# Substitutions in a minibinder against a coral SHANK-like protein

A methionine, the second of an adjacent pair, lay amid the acidic side chains of the site examined here. It belonged to the target, SH3 and multiple ankyrin repeat domains 2-like from Paramuricea clavata, whose sequence below may represent a single domain.

Target sequence: MTTSLPSIHSIPLPSTPQTTKPLPQLPIKPPPQTEEDKQAIYEAISRFPQDLSGLGVADVSRLLGYLNLSDYVQTFENELIDGMMLVGLDQESLESLGVKPFHCKKLLDFIGGWRPRA

Starting binder: GPMTAEEEEEAIREIRRALRNMPAMSGRLRHLIRRMIRRILNRPPGSPPNERLVAIIQHFIRRIRERARRQAQ

Computed backbone of the complex, before any changes:
């Protein structure tokens, strides 16, 4: 809780996990601005595995960004939703996380293995 | 081997016990887990035990306990 107040950080943080970075390949992107941006997003979305259960929390945040669902990133991170948790969510679970009904279908289709094909 | 119905029932009892002992869990997350438990209990007659969903719930509980333990240090 207090770790969200960096100006009060007078004590050292816990030992930093070292330089090992799990899979921070794809940053959360802003909405696409050009056709090139749209194509890059399309390709990144297509590369997500069919089974999302192996994603970490940061990967789920990245996925939400690519799906233009970045409004939900903070809630998913606060609830520690990683890929294994994500694949267990149904419509009502997503709505309880605050996901609007229209957006639930997009995410559930993706969880179910649907991928856009160019 | 594959999870039996008896093992599924025991897992659900353990999960419910764990939920009672985790007051720091958010109400939202508690609701998600209760929803998943209801899906397991309401599975169609004759369908196999939902081993994957049980594992997902146990994963949730493990992650929350780990986070709570770190915050207590």
């Amino acid at each position: 809780m207090t770790t969200s107040l960096p100006s009060i950080h007078s004590i050292p943080l816990p030992s930093t996990p070292q330089t090992t970075k799990p899979l921070p390949q794809l940053p959360i992107k802003p909405p696409p601005q050009t056709e090139e941006d749209k194509q890059a997003i399309y390709e990144a979305i297509s590369r997500f595995p069919q089974d999302l259960s192996g994603l970490g929390v940061a990967d789920v945040s990245r996925l939400l960004g690519y799906l233009n669902l970045s409004d939900y990133v903070q809630t998913f991170e606060n609830e520690l939703i990683d890929g294994m948790m994500l694949v267990g969510l149904d419509q009502e679970s997503l709505e309880s996380l605050g996901v609007k009904p229209f957006h639930c279908k997009k995410l559930l289709d993706f969880i179910g293995g649907w991928r856009p094909r160019a | 081997g594959p999870m039996t119905a008896e093992e599924e029932e025991e897992a659900i009892r353990e999960i419910r016990r764990a939920l009672r002992n985790m007051p720091a869990m958010s109400g939202r997350l508690r609701h998600l887990i209760r929803r998943m438990i209801r899906r397991i209990l309401n599975r169609p007659p004759g369908s196999p035990p939902n081993e994957r969903l049980v594992a997902i719930i146990q994963h949730f509980i493990r992650r929350i306990r780990e986070r709570a333990r770190r915050q207590a240090q």

Binding was never measured, and every structure and outcome described here was computed.

The starting binder faced the target mainly through helices 2 and 3. Each mutant was made from, and compared with, the best design so far, called the incumbent.

## I56→F + H59→K

In binder helix 3, I56 rested against target M84 and M85, while H59 touched M84 and hydrogen-bonded to D82. The mutant ranked far lower than the starting design. No reliable binding arrangement emerged, so contacts could not explain the drop or assign it to either substitution.

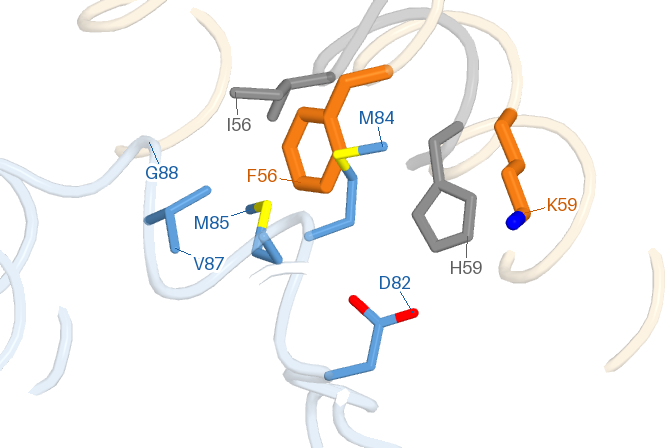
I56→F + H59→K, with old side chains in gray, new ones in orange, and target D82, M84, M85, V87 and G88 in blue. Here and below, any dashes link polar atoms that lie close in one sampled model; the text goes by what most predictions agree on, which may be fewer bonds.

## R39→M

R39, in binder helix 2, formed a salt bridge with target D90 and a hydrogen bond to the backbone of G88. With methionine there, the design ranked far lower. M39 only grazed D90, suggesting that a long side chain was insufficient without arginine's charge and hydrogen-bond donors.

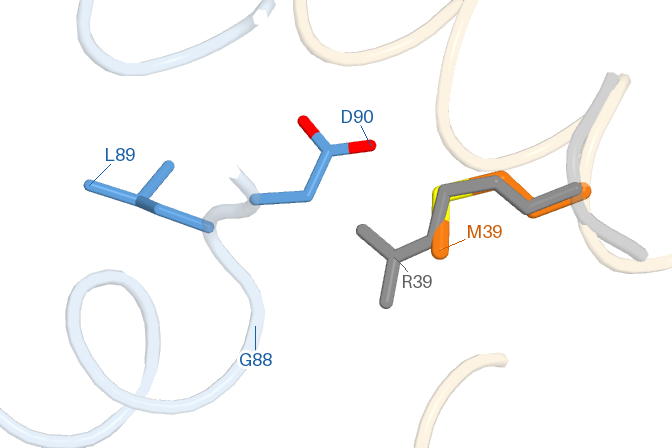
R39→M beside target G88, L89 and D90.

## L53→E

Binder L53, in helix 3, made only marginal contact with target G88. Its replacement ranked far lower and could not be placed reliably on the target. Glutamate may have disturbed the binder's own packing or been repelled by the acidic site, but neither explanation was established.

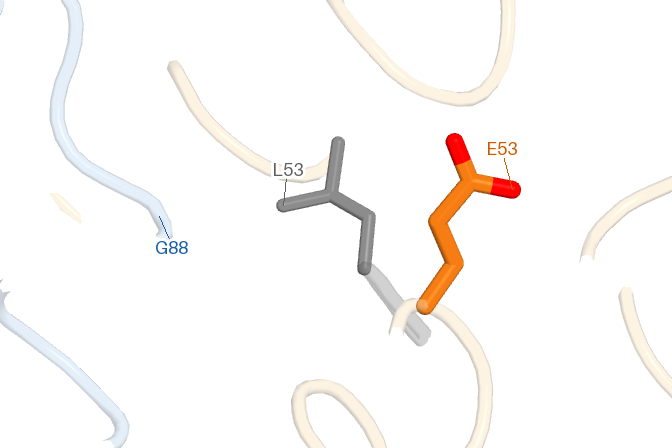
L53→E near target G88.

## R39→K + H59→M

Binder R39 and H59 each engaged a target aspartate, D90 and D82 respectively. Replacing both gave a far lower rank and an uncertain complex. Keeping a positive charge at position 39 was not enough in this combination, although either substitution could have caused the decline.

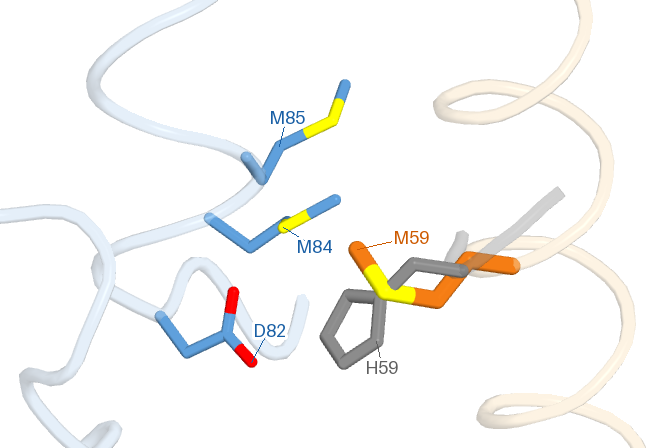
H59→M with target D82, M84 and M85.

## L29→F + M36→D

Along binder helix 2, L29 brushed target E79 and M36 lay against G88. This mutant ranked lower, leaving the starting design as the incumbent.

F29 reached target E79 and M85, but D36 found no lasting partner. The binder shifted, gaining some helix 3 contacts while losing others from S26, R28 and L32. Either the bulky ring or the short, charged aspartate could have displaced it.

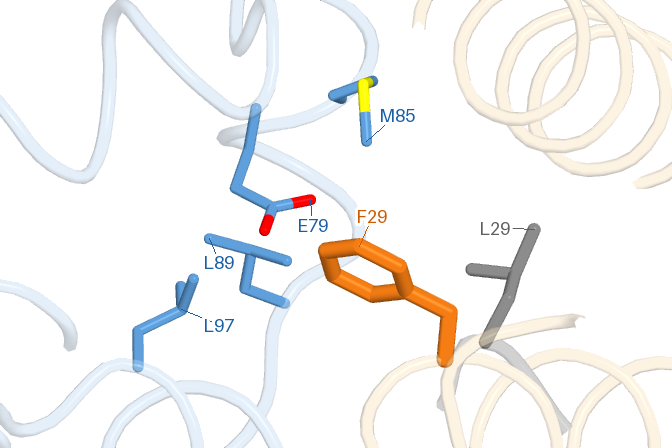
L29→F among target E79, M85, L89 and L97.

## R35→H + F60→Y

Binder R35, in helix 2, formed salt bridges with target D90 and E92, and F60, in helix 3, packed against I81 and M85. The pair ranked higher and was carried forward.

H35 touched both acids and hydrogen-bonded to D90. Y60 lay against target L80 and M85 and added a hydrogen bond to the backbone of E79. Tyrosine plausibly helped by combining a hydroxyl with aromatic packing, though neither substitution was tested alone.

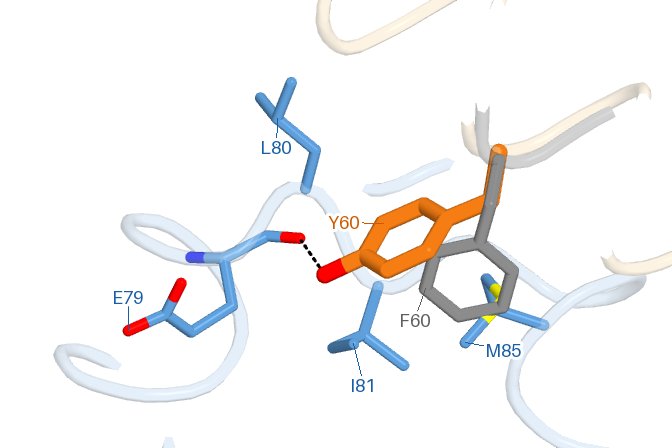
F60→Y with target E79, L80, I81 and M85.

## R28→I + R63→V

In the incumbent's helix 2, R28 formed a salt bridge with target E79, touched L97 and hydrogen-bonded to the S96 backbone. In helix 3, R63 paired with target D82 and hydrogen-bonded to the L80 backbone. Ranking higher, the mutant became the new incumbent.

I28 simply packed against E79, and V63 against L80, while binder H31 gained a hydrogen bond to target S96. The lost salt bridges may have been worth little, since exposed ion pairs compete with water and restrain flexible side chains.

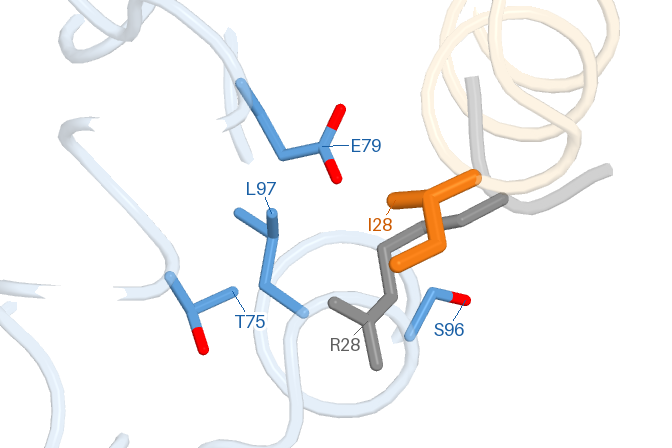
R28→I beside target T75, E79, S96 and L97.

## M36→Q + I56→D

Binder M36 now covered target M85 and G88, while I56 touched both M84 and M85. The polar replacements ranked far lower.

Q36 hydrogen-bonded to the G88 backbone, but neither new residue packed against M85, and D56 sat close to the like-charged target D82. Binder L32 also left M85, and R38 lost its salt bridge to target E92. Repulsion and lost hydrophobic packing probably outweighed the hydrogen bonds gained.

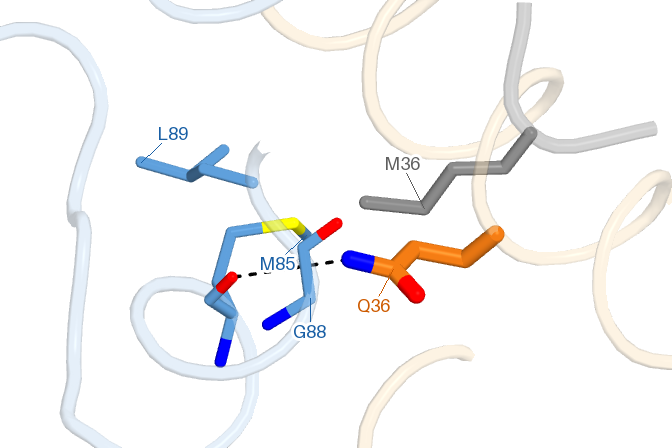
M36→Q near target M85, G88 and L89.

## H35→L + L53→V

Binder H35 hydrogen-bonded to target D90, whereas L53 scarcely reached G88. Together, the substitutions ranked lower than the incumbent.

L35 touched target E92 and S93 but could not supply the hydrogen bond, and V53 had no persistent target contact. Binder R39 also stopped packing against D90. A looser hold on that aspartate was a plausible cause, although an effect of valine could not be excluded.

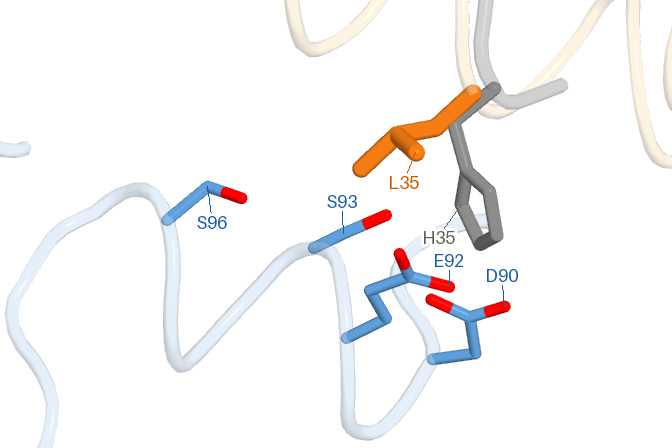
H35→L with target D90, E92, S93 and S96.

## I28→R

This substitution restored the original arginine where binder I28 rested against target E79. The rank was essentially unchanged, and I28 stayed.

R28 recovered its salt bridge to E79, its hydrogen bond to the S96 backbone and its contact with L97. As these brought no net gain, the earlier improvement probably owed more to R63→V.

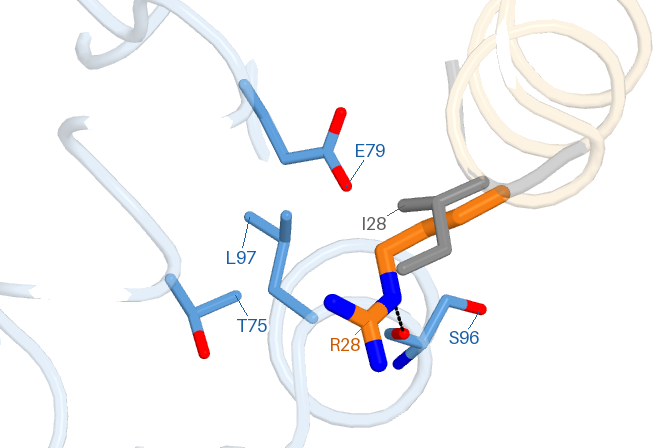
I28→R beside target T75, E79, S96 and L97.

## S26→E + R67→K

From a binder loop, S26 hydrogen-bonded to target E79. R67, in helix 3, bonded to the target's N78 backbone and touched L80. The resulting design ranked lower.

K67 preserved both interactions, whereas E26 made no stable target contact. Suspicion therefore fell on the glutamate, which replaced a hydrogen-bond donor with a negative charge near an acidic surface.

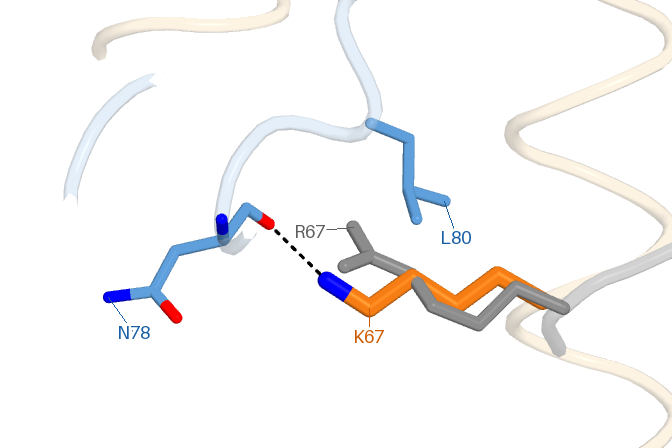
R67→K with target N78 and L80.

## A55→M

Binder A55, in helix 3, lay at the fringe of target M84. Methionine ranked about level with alanine and was not retained. The longer side chain still only skimmed M84, apparently adding no useful packing.

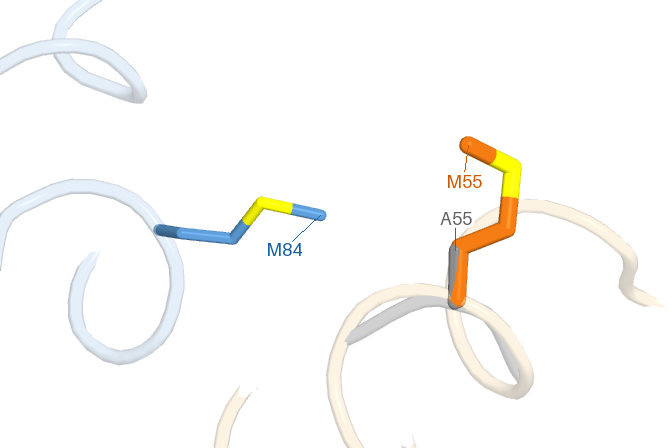
A55→M near target M84.

## H31→W + L32→I

In binder helix 2, H31 hydrogen-bonded to target S96, and L32 nestled against M85, S93 and L97. The ranking hardly moved, so the incumbent stood.

W31 packed against target E92 and S96, while I32 kept S93 and L97 but lost M85. The larger ring may have offset this and other losses, including the salt bridge from binder R38 to E92.

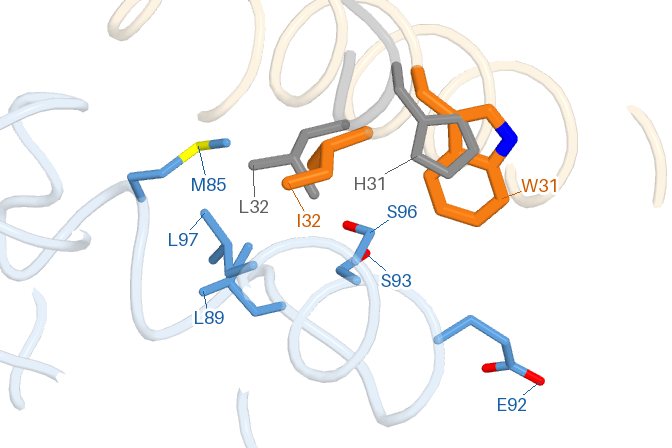
H31→W + L32→I among target M85, L89, E92, S93, S96 and L97.

## H35→Y + R52→E

Binder H35 contacted target D90 and E92, and R52, in helix 3, formed a salt bridge with target D51. This combination ranked lower.

Y35 reproduced the histidine's contacts, including its hydrogen bond, but E52 disengaged from the target. Charge reversal was the likelier cause, although binder M36 and R38 also lost contacts, which the larger tyrosine might have disturbed.

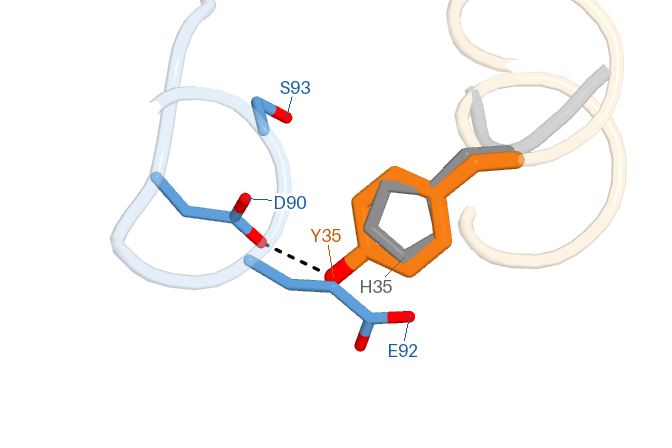
H35→Y with target D90, E92 and S93, the old binder superimposed on the new pose.

## L29→Q

In the incumbent, L29 of helix 2 leaned against target E79. Glutamine ranked higher and was adopted.

Q29 preserved the packing and added a hydrogen bond to the E79 backbone. This single substitution accounted for the gain, probably because its amide offered a donor that both leucine and the earlier phenylalanine lacked.

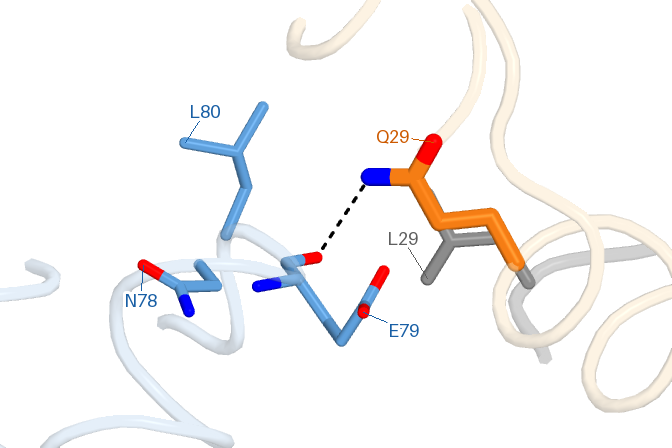
L29→Q beside target N78, E79 and L80.

## H59→F

Binder H59 still hydrogen-bonded to target D82 and touched M84. The mutant ranked about the same, and histidine was kept.

F59 retained only the M84 contact, suggesting that a ring mattered more than the hydrogen bond. The earlier lysine and methionine mutants fitted this reading, although each carried a second substitution.

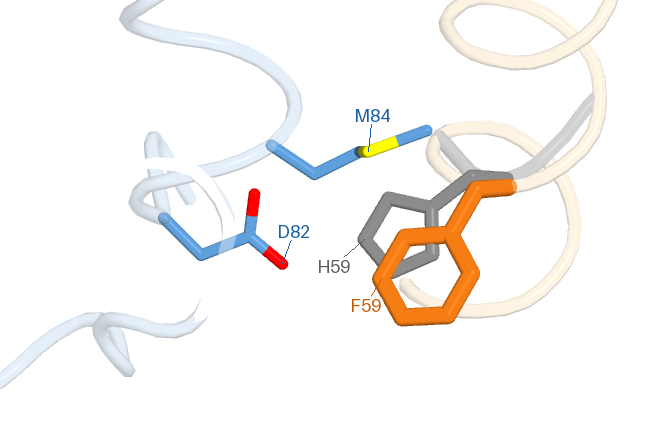
H59→F with target D82 and M84.

## R28→I + L29→Q + R35→H + F60→Y + R63→V

The best design carried these five substitutions. It ranked far higher than the start, and its interface was predicted with confidence.

Final binder: GPMTAEEEEEAIREIRRALRNMPAMSGIQRHLIRHMIRRILNRPPGSPPNERLVAIIQHYIRVIRERARRQAQ

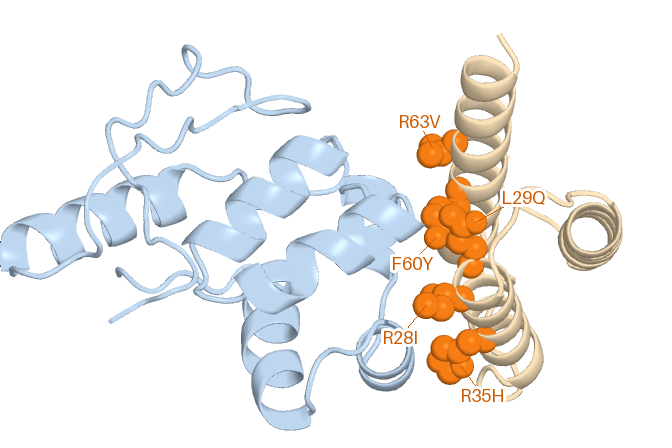
The final complex, with the target in pale blue, the binder in pale orange and side chains that differ from the start as orange spheres.

The predictions favored a hydrophobic center, with binder L32, M36 and I56 covering target M85 and its neighbors. Around it, they favored hydrogen-bond donors: binder Q29 and Y60 for the backbone of target E79, S26 for that same glutamate, and H35 and R39 for target D90. A compact valine appeared to suit binder position 63. Position 59 accepted either ring tested, position 28 took isoleucine or arginine, and added bulk at 55 made little difference.

The predictions argued against replacing binder R39 and against making the center polar. Every mutant that introduced an acid, at binder position 26, 36, 52, 53 or 56, also ranked lower or far lower. Only L53→E was tested alone, but the pattern suggested keeping new negative charge away from this acidic face of the target.